The starting design is a 79-residue minibinder set against a phage protein from Pasteurellaceae, possibly just one domain of that protein.

Target sequence: MYQIRIKHQNGKIEMLTAESQESALAKAQQIKARHDCIIAINPTSKTICELVFVYSNGEQEDVGEYYSLKDAIKAKEQAKNRIGKADILGRVLSAVSIIKKDCL

Starting binder: NNPPGTITLDGPGGIMYRMFKRRLNELRRKARNPRLSKREKIALLRELESIRREMRAVGAEAIFQPIIMEIRDLLLPWQ

Modelled complex:
Amino acid sequence: MYQIRIKHQNGKIEMLTAESQESALAKAQQIKARHDCIIAINPTSKTICELVFVYSNGEQEDVGEYYSLKDAIKAKEQAKNRIGKADILGRVLSAVSIIKKDCL
Amino acid sequence: NNPPGTITLDGPGGIMYRMFKRRLNELRRKARNPRLSKREKIALLRELESIRREMRAVGAEAIFQPIIMEIRDLLLPWQ
């Protein structure tokens, strides 16, 4: 969940929401194209999620950071097709996991 | 002082956003070269990791996660 804060030229503040960062950016760009305003987009969650690749040799790699569990799960599901395959460095992907962190 | 993950489209925050976006777009263009050697792919991966560290220092990495993952997929094709 993302909050879109829009400060119009006349000083009025408008607040919108979006389910994803991509949707929030698209809405903000549409508004920016039509109006003279200042826009900030921020996640409403206090949690940051890290996507971690776990390799068959026990090595782990932090490959991404997400501001919502929903976005992290989507990325995990997309990466699952790679389990059992090796990259060009010869690392065989064994698992994909999500680690939650608090942010203040 | 914005919370981590805030994207500002204007002012100093907008400059930072455009700077990271430009650097990632250039890296993506390089990564799309189908004639890259393994050594060249590793060098671009190291460049990506450097940019990611800079973005994390200012709370900006997750903003660009779709393009970051796209670049990784181009440089680390799975076998």
């Amino acid at each position: 969940m993302y909050q879109i804060r829009i400060k119009h030229q006349n000083g009025k503040i408008e607040m919108l929401t979006a389910e994803s960062q991509e949707s929030a950016l698209a809405k903000a760009q549409q508004i920016k194209a039509r109006h003279d305003c200042i826009i900030a987009i921020n996640p409403t969650s206090k949690t940051i999620c890290e996507l971690v690749f776990v390799y068959s040799n026990g090595e782990q790699e932090d490959v991404g950071e997400y501001y919502s569990l929903k976005d992290a799960i989507k990325a995990k599901e997309q990466a699952k097709n790679r389990i059992g395959k090796a990259d060009i460095l010869g690392r065989v992907l064994s698992a994909v996991s999500i680690i939650k962190k608090d942010c203040l | 002082n914005n919370p981590p993950g805030t994207i500002t489209l204007d002012g100093p925050g907008g400059i930072m956003y455009r700077m990271f976006k430009r650097r990632l777009n250039e890296l993506r263009r390089k990564a799309r070269n189908p004639r890259l050697s393994k050594r060249e792919k590793i060098a671009l991966l190291r460049e990506l990791e450097s940019i990611r560290r800079e973005m994390r220092a200012v709370g900006a990495e997750a903003i660009f996660q779709p393009i970051i993952m796209e670049i990784r997929d181009l440089l680390l094709p799975w076998q």

The binder's first strand and the following loop pair with a target strand through backbone hydrogen bonds to Ile39 and Ile41. Its second and third helices lie along the target's Glu61 to Tyr67 stretch, and its tail reaches the region around the target's Ile88. All structures and binding effects here are computed, and only experiments could confirm them. Every change is made in the binder and compared with the baseline, the best design up to that point.

What does G5M/M69Y do?

Result: It is expected to hurt. The binder's Gly5 makes a backbone hydrogen bond to target Tyr67, while Met69 only grazes target Val63 and Tyr66. With larger side chains at both sites, the variant cannot be placed reliably, so the cause stays open.

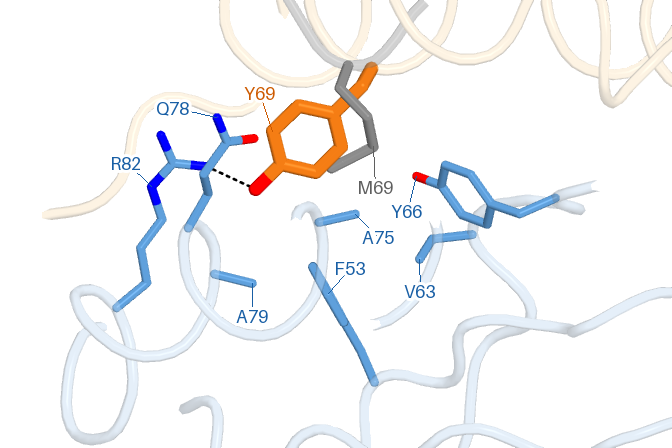
M69Y near target Val63 and Tyr66, with the old side chain gray, the new one orange and target residues blue. Each close-up shows one of several predicted models, with close polar atoms joined by dashes; the text goes by what most predictions agree on, which may be fewer bonds.

How does G5E/R56K compare?

Result: Predicted binding is weaker. Lys56 keeps the arginine's salt bridges to target Asp62 and Glu65. Glu5, however, loses the bond to target Tyr67 and merely brushes Asn42, and the binder's Ile7 comes off target Gln21 and Leu25. Looser contact along the strand may be the cost, though neither change is tested alone.

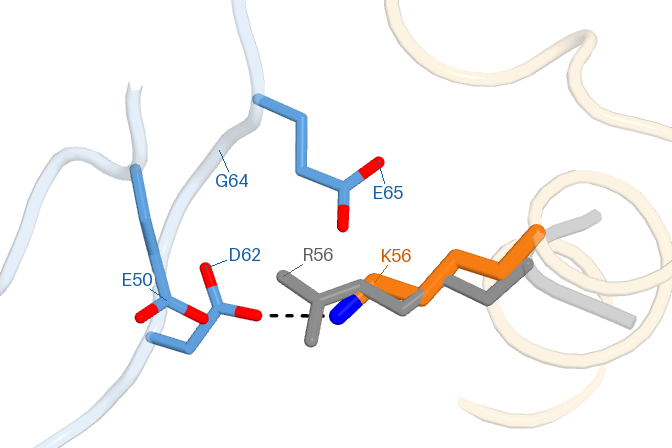
R56K beside target Asp62 and Glu65.

What about R56K/R72Y?

Result: This pair is computed to be strongly unfavorable. The binder's Arg72 forms a salt bridge with target Glu61 and rests against Val63, despite the like charge of Arg91 nearby. Tyrosine cannot supply that charge pairing, but the variant's placement is too uncertain to show what happens at either site.

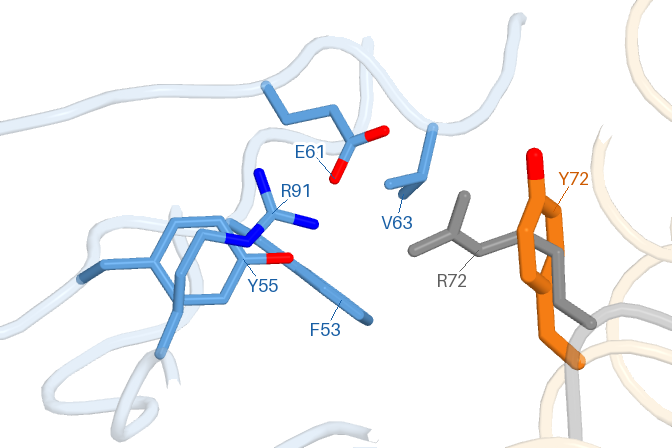
R72Y with target Glu61, Val63 and Arg91.

How does T8F/K41F fare?

Result: It is expected to help, and it becomes the baseline. Thr8 hardly reaches the target strand, whereas Phe8 packs against target Ala40, whose small side chain plausibly leaves room for a ring. Phe41 gives up the lysine's contact with target Ile88. The binder's Leu9 gains packing on target Ile41, while Ile7 leaves Gln21 and Leu25. The contacts point toward Phe8, but the gain belongs to the pair.

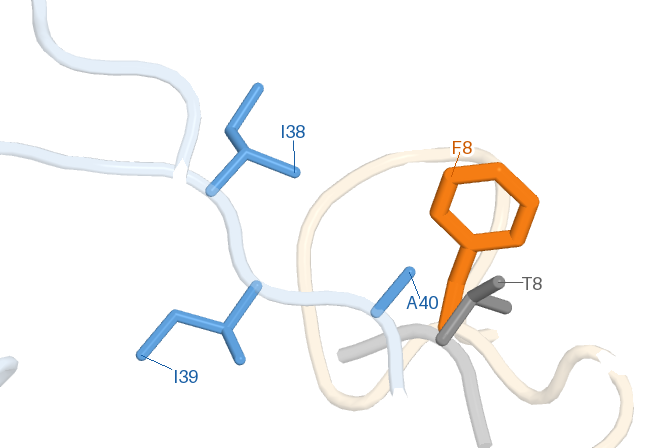
T8F over target Ile38, Ile39 and Ala40.

What is the effect of R56K/Q79N?

Result: Predicted binding weakens. Asn79 keeps the backbone hydrogen bond to target Ala86. Lys56 retains the salt bridge to target Asp62 but loses the one to Glu65. Arginine's broad charged group may span these acids more dependably, although lysine does manage it in G5E/R56K.

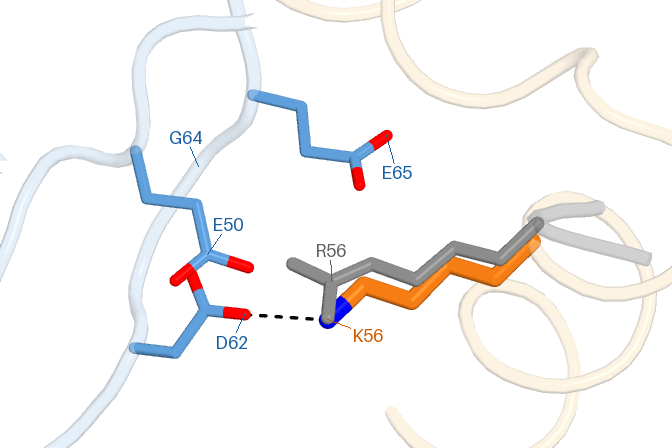
R56K facing target Asp62 and Glu65.

What happens with I63T?

Result: The change is computed to be unfavorable. The binder's Ile63 packs against target Gln21 and Leu25. The smaller, polar Thr63 hydrogen-bonds to Gln21 but loses that packing, and the binder's Gly59 loses its bond to target Tyr67. This suggests that the site values nonpolar bulk.

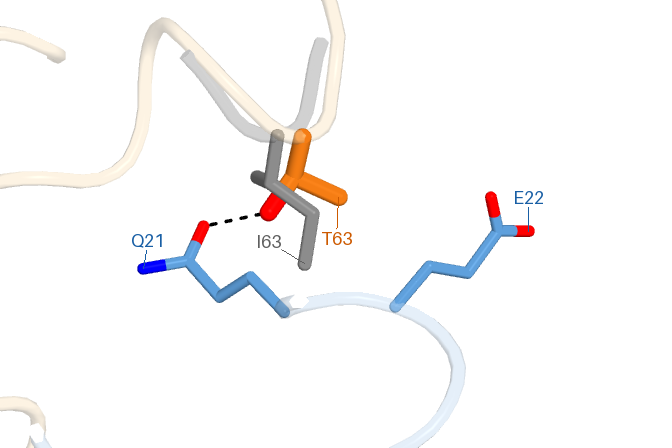
I63T near target Gln21 and Glu22, with the old binder laid onto the new pose.

Where does M69Q/L75F lead?

Result: Predicted binding is much weaker. In the baseline, Met69 lies against target Val63 and Leu75 just skims target Ile88. A polar glutamine may suit the valine poorly, but with no dependable model of the complex, neither change can be singled out.

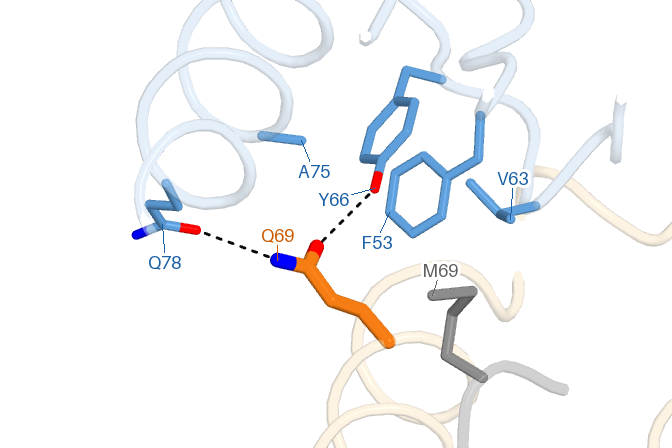
M69Q near target Phe53, Val63 and Tyr66.

What comes of G5Y/F64M?

Result: It is expected to hurt. Gly5 now has only glancing contacts, while Tyr5 packs against target Pro43, Tyr67 and Cys103 and hydrogen-bonds to the Ser45 backbone. Met64, like the phenylalanine, scarcely meets target Gln21. Hydrogen bonds from the binder's Asn2 to target Arg5 and from its Glu61 to the target's Glu65 backbone disappear, so these losses may offset the added packing.

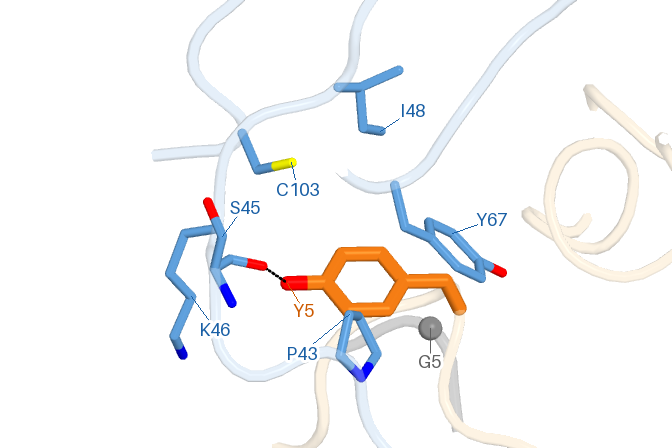
G5Y among target Pro43, Ser45, Tyr67 and Cys103.

What does D10N do?

Result: Predicted binding is stronger, and Asn10 joins the baseline. The aspartate's salt bridge to target Lys32 goes, but asparagine still packs there, keeps the hydrogen bond to the Ile39 backbone and adds one to the Cys37 backbone. Unlike a charged aspartate, its amide can donate hydrogen bonds, which likely suits the edge of this strand. The binder's Phe8 and Phe41 also settle against target Ile38 and Ile88, respectively.

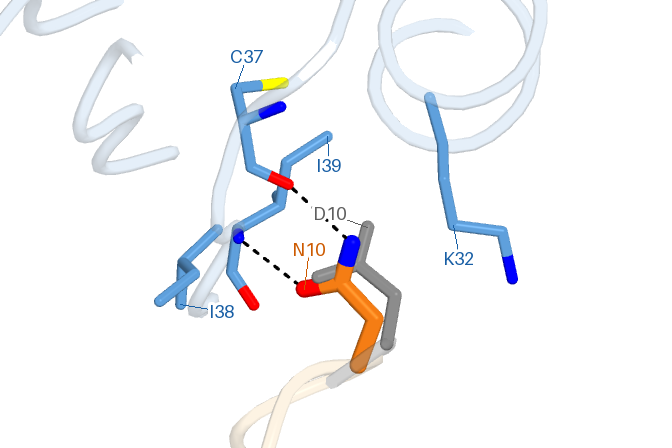
D10N with target Lys32, Cys37 and Ile39.

How about R46A?

Result: It is computed to be unfavorable. Neither arginine nor alanine has lasting contact with the target from this spot in the second helix. The binder's Ile63 slips off target Leu25, but the contacts do not explain why.

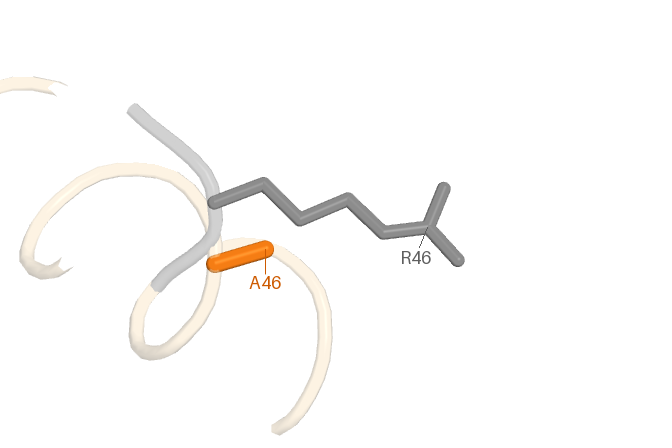
R46A, with no target residue close enough to be drawn.

How does G5L/W78Q compare?

Result: It is expected to hurt badly. Gly5 contributes little contact, but the binder's Trp78 nestles among target Phe53, Arg82, Lys85, Ala86, Asp87 and Leu93. Glutamine lacks the broad ring that fills this pocket. That is a plausible cause, though the variant has no reliable placement and Leu5 may contribute.

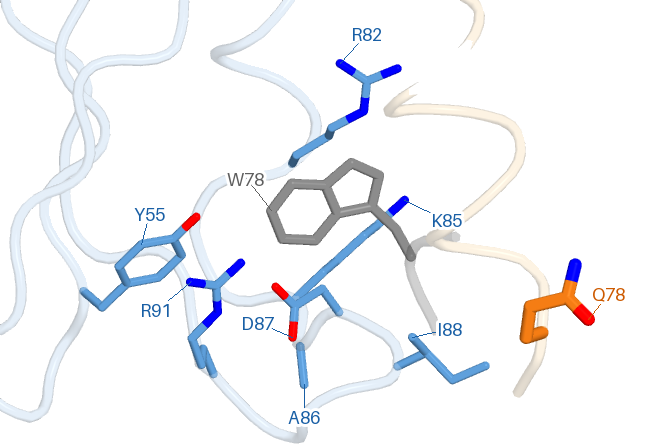
W78Q near target Arg82, Lys85, Ala86 and Asp87, with the variant laid onto the earlier design's pose.

What does I63T do now that Asn10 is present?

Result: Predicted binding is again weaker. Thr63 forms hydrogen bonds with target Gln21 and Tyr67 but abandons Leu25, and the binder's Phe8 leaves target Ile38. The polar contacts apparently do not repay the lost packing.

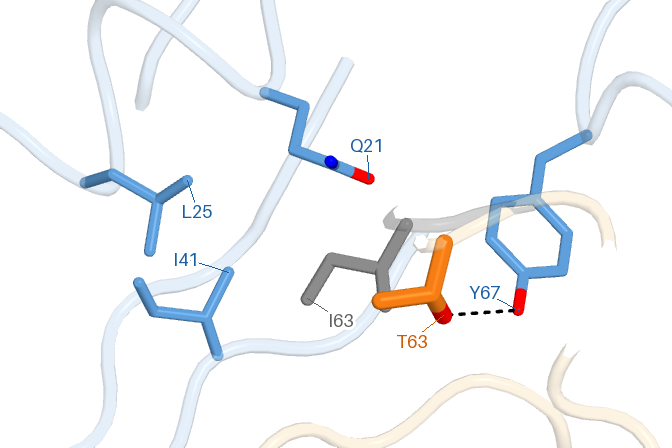
I63T among target Gln21, Leu25, Ile41 and Tyr67.

What about A43R/I63T?

Result: The pair is computed to be unfavorable. Position 43, in the binder's second helix, stays clear of the target with either side chain. Thr63 trades packing on target Leu25 for a backbone hydrogen bond to Gln21, and the binder's Phe8 and Asn10 lose packing on target Ile38 and Lys32, respectively.

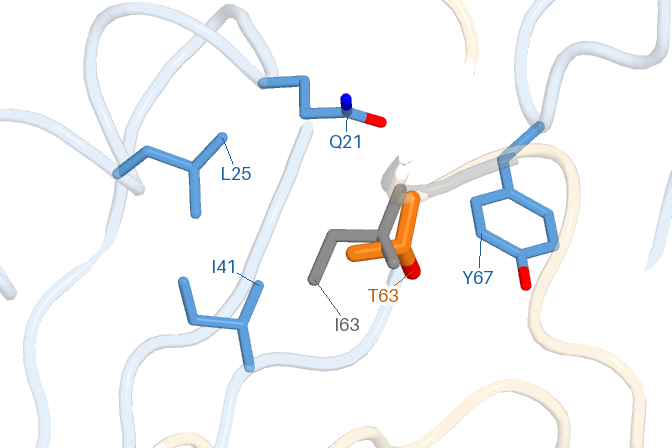
I63T, from A43R/I63T, near target Gln21 and Leu25.

And I63T/D73Y?

Result: This variant is expected to hurt. Thr63 again loses target Leu25. Tyr73 leans against target Arg82 but cannot make the aspartate's salt bridge. Since I63T is unfavorable alone, the tyrosine's own effect is unclear.

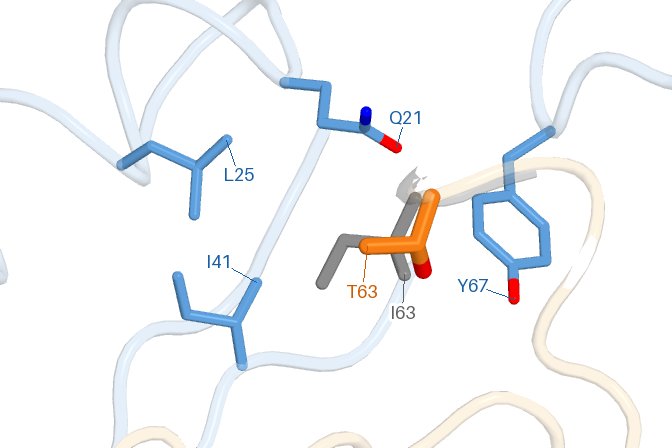
I63T, from I63T/D73Y, near target Gln21 and Leu25.

How does L9M/L75R fare?

Result: Predicted binding is far weaker. Met9 keeps the leucine's backbone bond to target Ile39 and its packing on Leu25 and Ile41, and adds packing on Ala28 and Ile39. Arg75, like the leucine, only brushes target Ile88. The binder's Phe8 leaves target Ile38 and Ala62 loses its bond to target Gln21, but these shifts do not readily explain so large a drop.

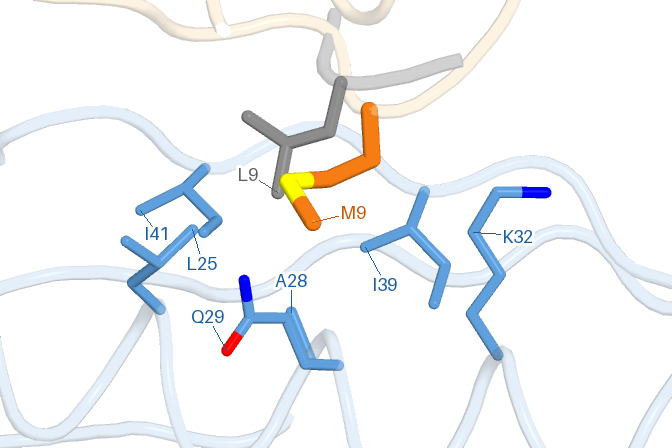
L9M among target Leu25, Ala28, Ile39 and Ile41.

What is the effect of I63Y/P77H?

Result: It is computed to be strongly favorable and becomes the baseline. Where Ile63 touches target Leu25, Tyr63 packs against Tyr2, Gln21, Ile41 and Tyr67, and hydrogen-bonds to Gln21 and the Ile41 backbone. A ring with a polar tip seems to offer the bulk that threonine lacks along with hydrogen bonding. His77 loses the proline's packing and backbone bond with target Ile88, but the binder's Leu76 takes over that bond. Tyr63 is the likelier source of the gain, though no variant isolates it.

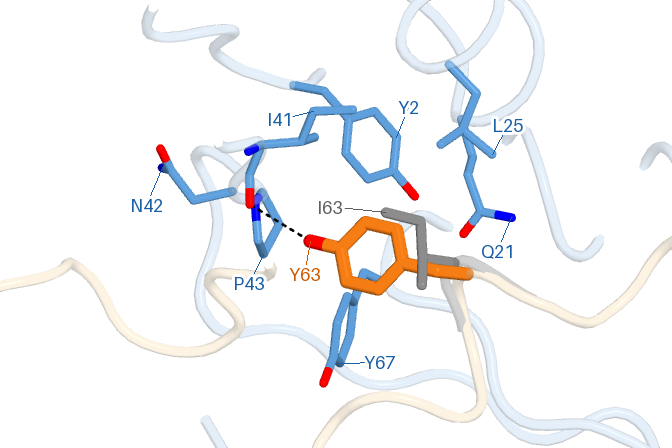
I63Y among target Tyr2, Gln21, Ile41 and Tyr67.

The best design overall carries T8F/D10N/K41F/I63Y/P77H. Its predicted binding is far stronger than that of the starting design, and its interface is modelled with confidence.

Final binder: NNPPGTIFLNGPGGIMYRMFKRRLNELRRKARNPRLSKREFIALLRELESIRREMRAVGAEAYFQPIIMEIRDLLLHWQ

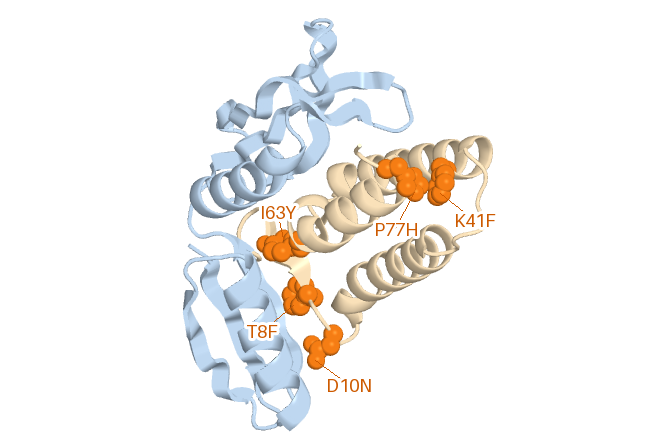
The whole final complex, with the target pale blue, the binder pale orange and side chains that differ from the start as orange spheres.

What does this target want from a binder?

Along the target's Cys37 to Ile41 strand, the predictions favor backbone pairing through binder positions 7 and 9, supported by a neutral amide at 10 and probably an aromatic ring at 8. At 63 they favor bulk, with tyrosine the leading choice. The best design also keeps arginines at 52, 56 and 72 against the target's acidic Glu61, Asp62 and Glu65, Asp73 against target Arg82, and Trp78 in the pocket lined by target Phe53 and Leu93.

The predictions argue against threonine at binder position 63 and alanine at 46, even though the latter lies outside the interface. Replacing Gly5, Arg56, Met69, Arg72, Leu75 or Trp78 also calls for caution, although that evidence comes only from paired changes. Extra contacts alone do not guarantee stronger predicted binding.